Client: What is the starting design, and how does it sit on its target?

Consultant: It is a nanobody against a bacterial lipoyl-binding domain-containing protein. All structures and binding effects here are predicted, not measured.

Client: The target sequence is: MAHVIVMPRLGQTMEVGEIVEWLKAEGDKVQKGELLMNVQTDKSTLEVESDFTGVLYKILATPEDGEIECFEPIGIIAEPGEVVDVEQVLAEFGKK

The starting nanobody, numbered sequentially along its chain, is: EVQLVESGGGLVQAGGSLRLSCVASGIDLGRSSQAWYRQPPGNERDWVATIFIVLGVYADSVKGRFTVSRDNAKNTLYLQMNSLEPEDTATYYCWDRSKKIWGQGTLVTVSS

Consultant: The binder's CDR1 and CDR3 face an acidic target loop carrying E67, E69 and E72. In CDR2, binder F52 lies against target P73, L90, F93 and G94, while its neighbours reach L60, D65 and the helix around L90. Changed positions always belong to the binder, and the residues they touch belong to the target.

Client: The first step changes R to P at position 97 and S to T at position 98, in CDR3.

Consultant: R97 forms a salt bridge with E72, hydrogen-bonds to the F71 backbone and rests on F93; S98 touches E69. The variant ranks worse and is dropped. P97 only grazes K96, and T98 brushes E69 and E72. Losing arginine's charge and reach is a plausible cause.

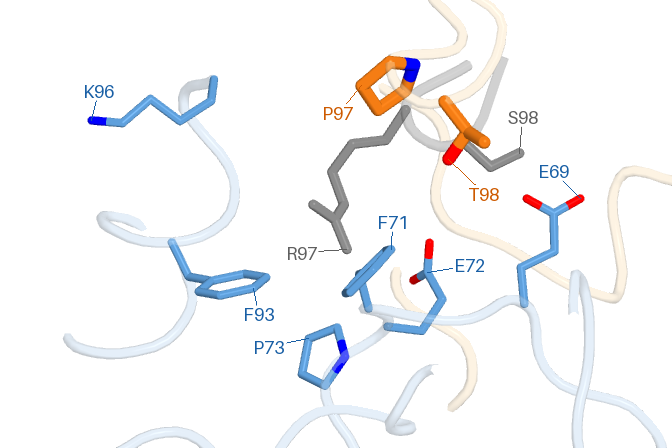
R to P at 97 and S to T at 98 near target E69, F71 and E72, with old side chains gray, new ones orange and target residues blue. Throughout, dashed lines are the polar contacts of just the one model drawn; the description keeps to bonds found in a majority of the models.

Client: What about I to T at position 53?

Consultant: This CDR2 isoleucine leans on D65. The ranking hardly moves, so I53 stays. Threonine scarcely reaches D65, suggesting that the greasy contact with an acid contributes little.

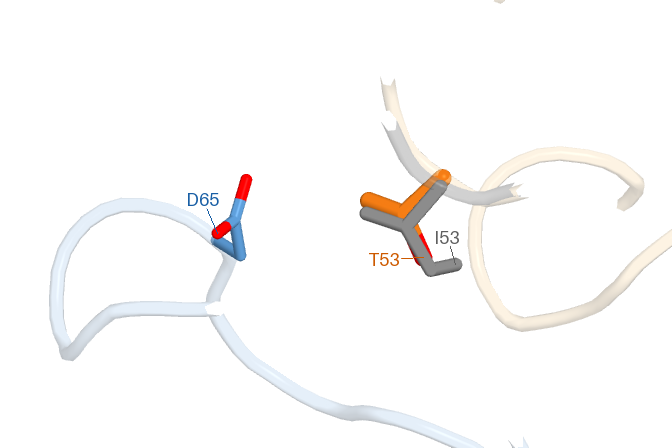
I to T at 53 beside target D65.

Client: And R to Y at position 31, with L to Y at position 55?

Consultant: R31 pairs with E67 and shares a backbone hydrogen bond with E69; L55 touches L90. This is a poorer predicted binder, and it is set aside. Y31 keeps the backbone bond but loses the salt bridge, which may outweigh Y55's added contact with E87.

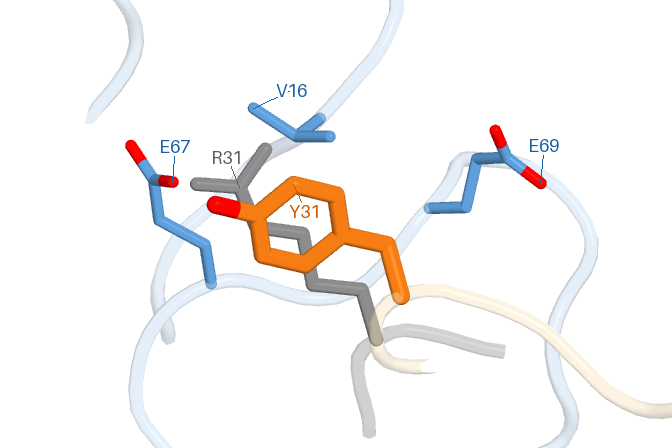
R to Y at 31 near target E67 and E69.

Client: Next, F to N at position 52 and L to V at position 55?

Consultant: F52 covers the patch around P73 and F93, and shares L90 with L55. The pair ranks far worse and is discarded. No reliable bound arrangement emerges, perhaps because small, polar asparagine cannot cover that hydrophobic surface.

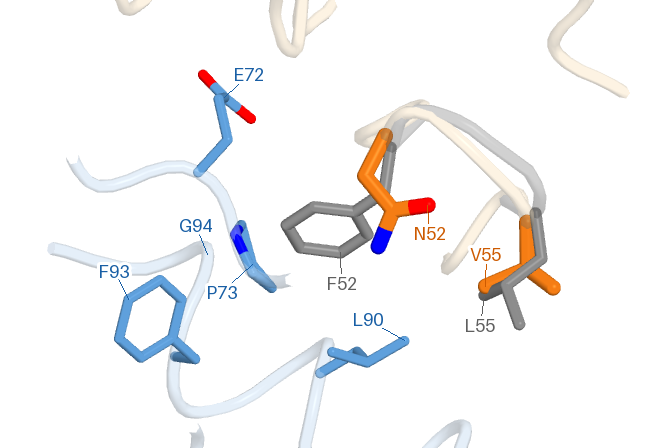
F to N at 52 and L to V at 55, with target P73, L90 and F93.

Client: Suppose L to V at position 55 comes with V to A at position 57?

Consultant: Both old residues touch L90, and V57 also meets E87 and A91. The result ranks about level, leaving the best design so far unchanged. V55 makes only glancing contacts, while A57 retains L90 and A91. Valine's tolerance here points to position 52 as the previous step's problem.

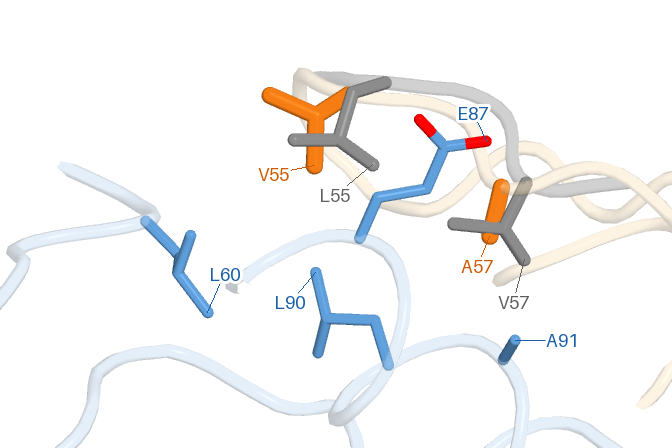
L to V at 55 and V to A at 57 near target E87, L90 and A91.

Client: How about V to T at position 54 and L to I at position 55?

Consultant: V54 sits against L60, and L55 against L90. This is a better predicted binder and becomes the best design so far. T54 hydrogen-bonds to the L60 backbone, I55 keeps L90, and binder I53 gains I68. The hydroxyl may help, though neither change is isolated.

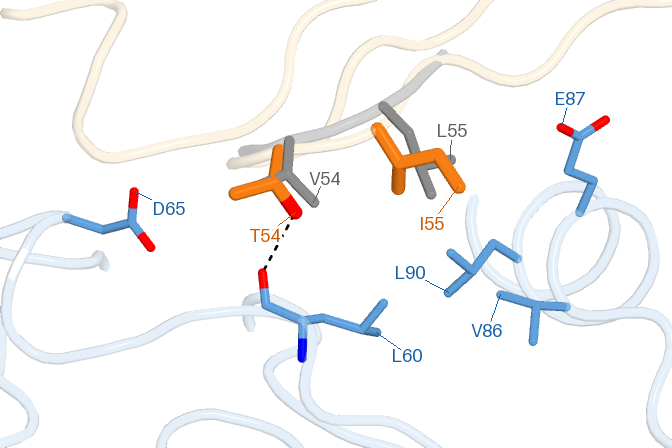
V to T at 54 and L to I at 55 near target L60 and L90.

Client: Then G to A at position 30 and R to F at position 97?

Consultant: G30 skims E67; R97 engages E72 and F93. The design ranks far worse, so neither is kept. A30 remains peripheral, and F97 hardly reaches E72 or G94. The lost salt bridge is a likely factor, although alanine could also constrain CDR1.

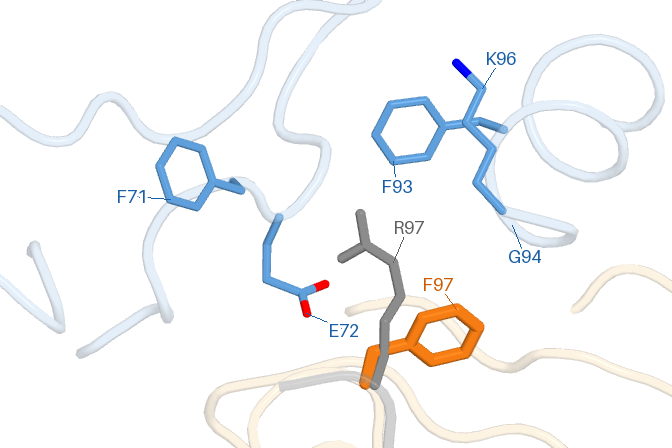
R to F at 97 near target E72, F93 and G94.

Client: What does S to V at position 98 do?

Consultant: S98 now touches and hydrogen-bonds to E69. Valine gives a poorer predicted binder, so serine remains. V98 contacts E69 and E72 without that bond; a branched hydrophobic group may fit badly between these acids.

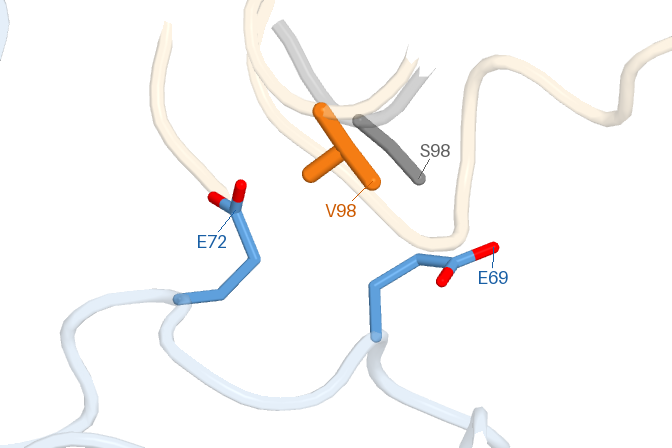
S to V at 98 beside target E69 and E72.

Client: And S to K at position 32?

Consultant: This CDR1 serine lies against E69 and E72. The change ranks worse and is dropped. Lysine touches both but forms no salt bridge, and binder S98 loses its packing against E69. Positive charge apparently needs suitable geometry to help.

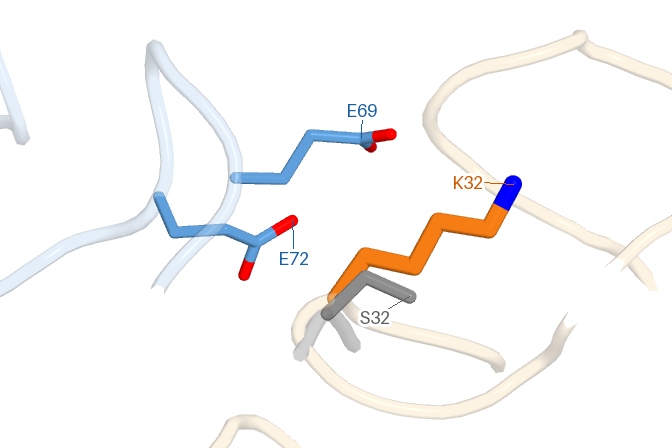
S to K at 32 beside target E69 and E72.

Client: What about S to R at position 33 and I to R at position 53?

Consultant: S33 hydrogen-bonds to E72, including through the backbone; I53 touches D65 and I68. Together they rank better, and both carry forward. R33 forms a salt bridge with E72, and R53 forms one with D65 while lying along L60 and I68. Charge matching probably helps, despite binder W47 losing its contacts.

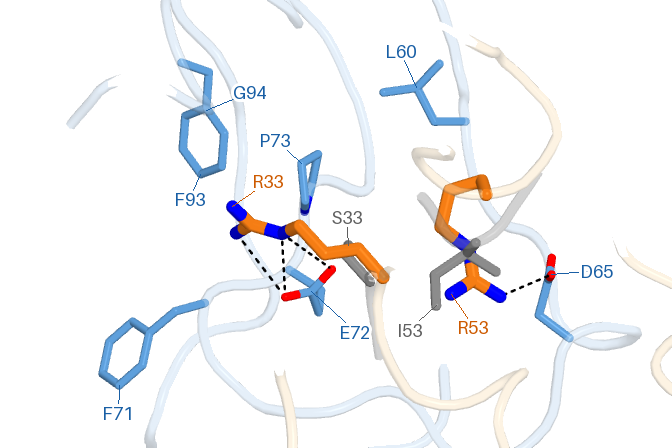
S to R at 33 and I to R at 53 near target E72, D65 and L60.

Client: Now R to E at position 53?

Consultant: That replaces the partner of D65, L60 and I68. It makes a far poorer predicted binder, so arginine stays. The complex has no dependable placement, consistent with repulsion between glutamate and D65.

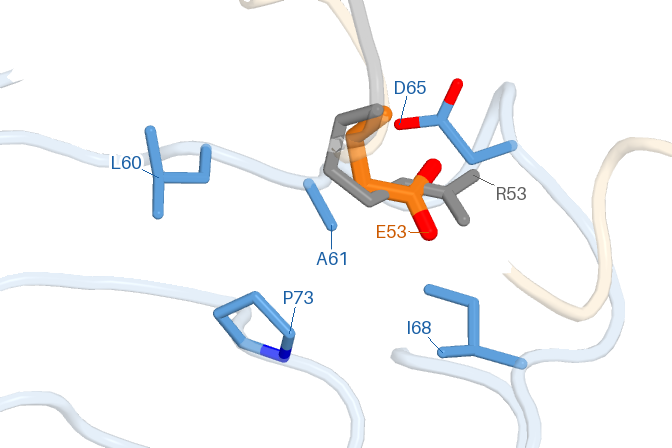
R to E at 53 near target L60, D65 and I68.

Client: And D to I at position 28?

Consultant: D28, in CDR1, has no lasting target contact. The variant ranks better and is adopted. I28 has none either, though binder S32 regains E69. The contacts don't clearly explain this; removing negative charge near an acidic target might help.

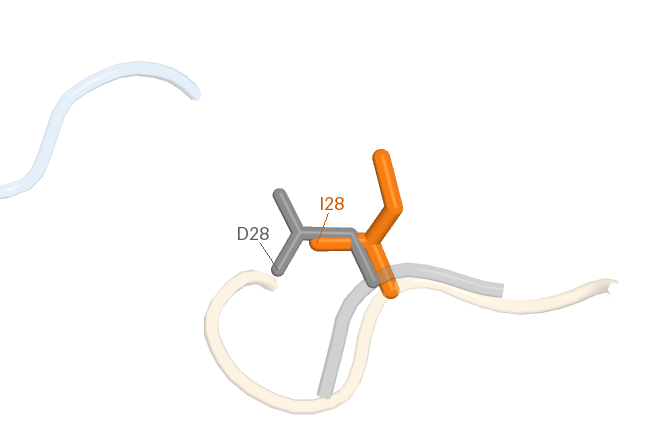
D to I at 28, with no target residue close enough to draw.

Client: How about F to I at position 52 and S to L at position 98?

Consultant: F52 spans P73, L90, F93 and G94; S98 hydrogen-bonds to E69. This ranks far worse and goes no further. I52 loses F93 and G94, and L98 merely rests against E69. Reduced coverage and added bulk could both cost.

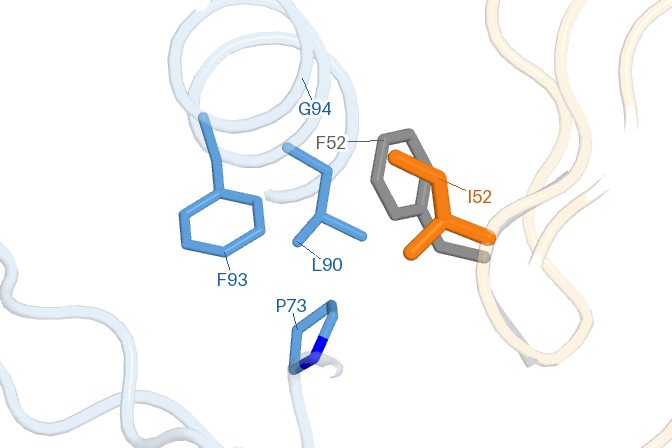
F to I at 52 with target P73, L90, F93 and G94.

Client: Then F to Y at position 52 and R to I at position 53?

Consultant: F52 holds that same patch, and R53 bridges to D65. The outcome is a poorer predicted binder, which is not kept. Y52 adds hydrogen bonds to the L90 and G94 backbones, but I53 cannot form the salt bridge, and binder I55 leaves L90. The new bonds seemingly don't compensate.

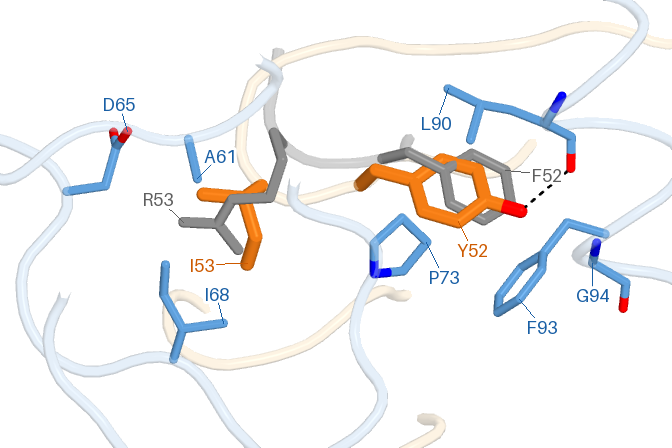
F to Y at 52 and R to I at 53 near target D65, L90 and G94.

Client: What of R to V at position 53 and V to P at position 57?

Consultant: R53 engages D65, L60 and I68; V57 touches E87 and A91. The pair ranks far worse and is discarded. V53 loses the salt bridge and L60. P57 keeps the helix contacts and adds L90, but proline may distort the binder's backbone.

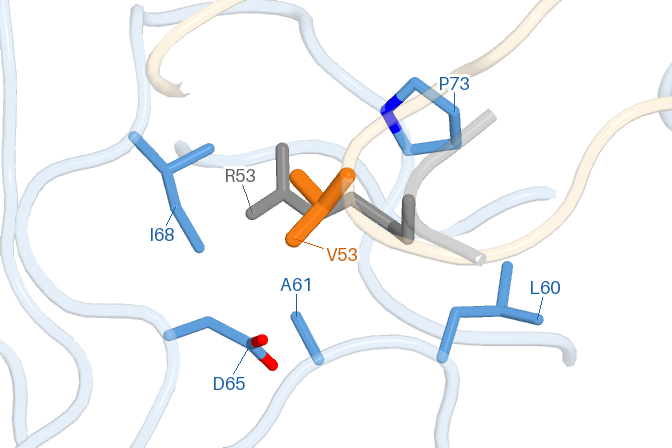
R to V at 53 near target L60, D65 and I68.

Client: And S to M at position 32 with R to Y at position 33?

Consultant: S32 touches E69, and R33 pairs with E72. This is a far poorer predicted binder, so both are dropped. No convincing bound structure appears; bulky uncharged residues may crowd the acidic loop.

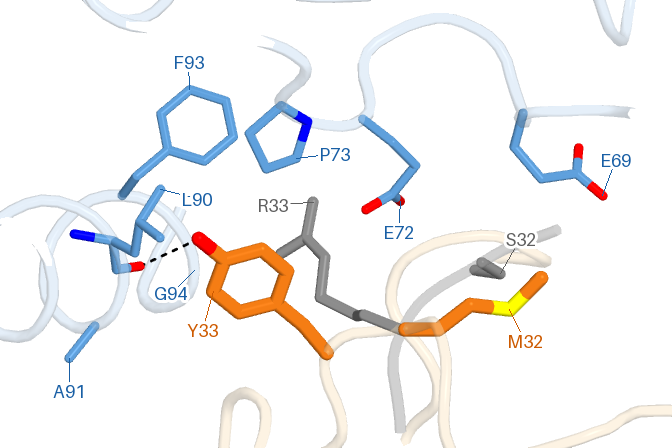
S to M at 32 and R to Y at 33 near target E69 and E72.

Client: What about R to S at position 33 and S to A at position 98?

Consultant: R33 bridges to E72, and S98 hydrogen-bonds to E69. The combination ranks better, becoming the best design so far. S33 restores its hydrogen bonds to E72, and A98 rests on E69. Binder R97 regains F71 and F93, while binder K99 pairs with E15. Smaller residues may let CDR3 settle, and the earlier double-arginine gain may have come mainly from R53.

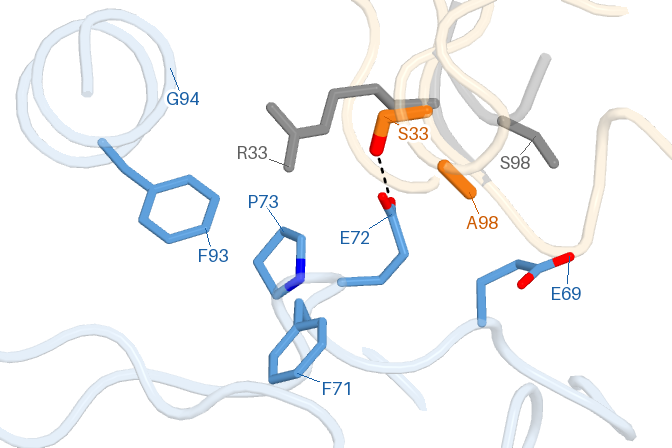
R to S at 33 and S to A at 98 near target E69, F71 and E72.

Client: And F to V at position 52 with R to K at position 97?

Consultant: F52 touches P73, L90 and F93; R97 holds F71, E72 and F93. The design ranks worse and is not retained. V52 keeps those partners, but K97 trades F71 and E72 for backbone bonds to F93 and K96. Charge alone may not replace arginine, though the smaller valine could contribute.

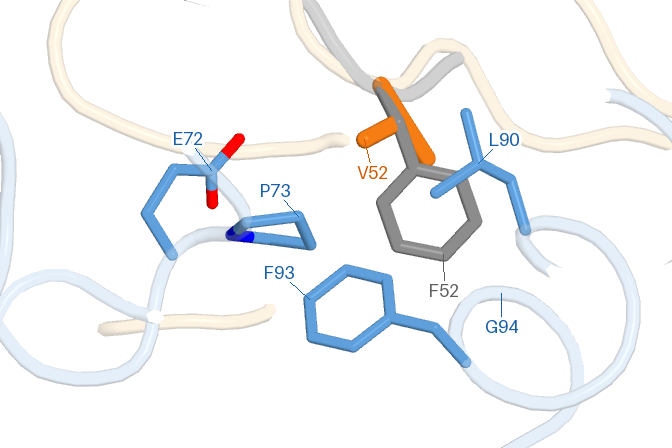
F to V at 52 with target P73, L90 and F93.

Client: Which design comes out best overall?

Consultant: The one carrying I28, R53, T54, I55 and A98, with S33 restored. It is a far better predicted binder than the start, with a confidently modelled interface. Its sequence is: EVQLVESGGGLVQAGGSLRLSCVASGIILGRSSQAWYRQPPGNERDWVATIFRTIGVYADSVKGRFTVSRDNAKNTLYLQMNSLEPEDTATYYCWDRAKKIWGQGTLVTVSS

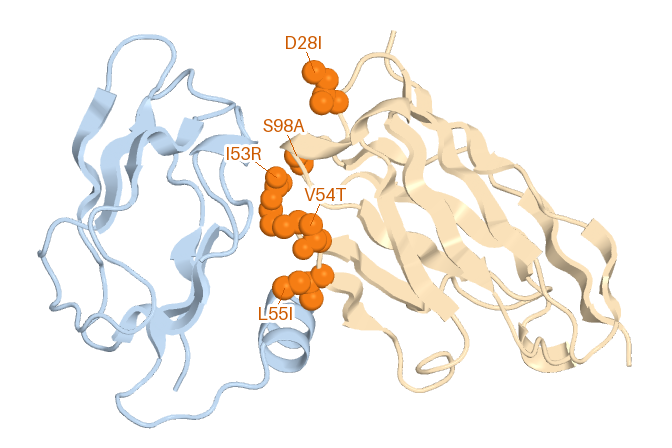
The final complex, target pale blue and binder pale orange, with side chains differing from the start as orange spheres.

Client: So what does this target want?

Consultant: The predictions favor well-placed positive charges around a hydrophobic centre. Binder R31 pairs with target E67, R53 with D65, R97 with E72, and K99 with E15 and E69. Phenylalanine at 52 covers P73, L90 and F93, flanked by modest hydrophobic residues at 55 and 57. Small residues suit 32, 33 and 98, and isoleucine is favored over aspartate at 28. The predictions argue against an acid at 53, lysine at 32 and valine at 98 and, from paired changes only, against replacing R31, F52 or R97.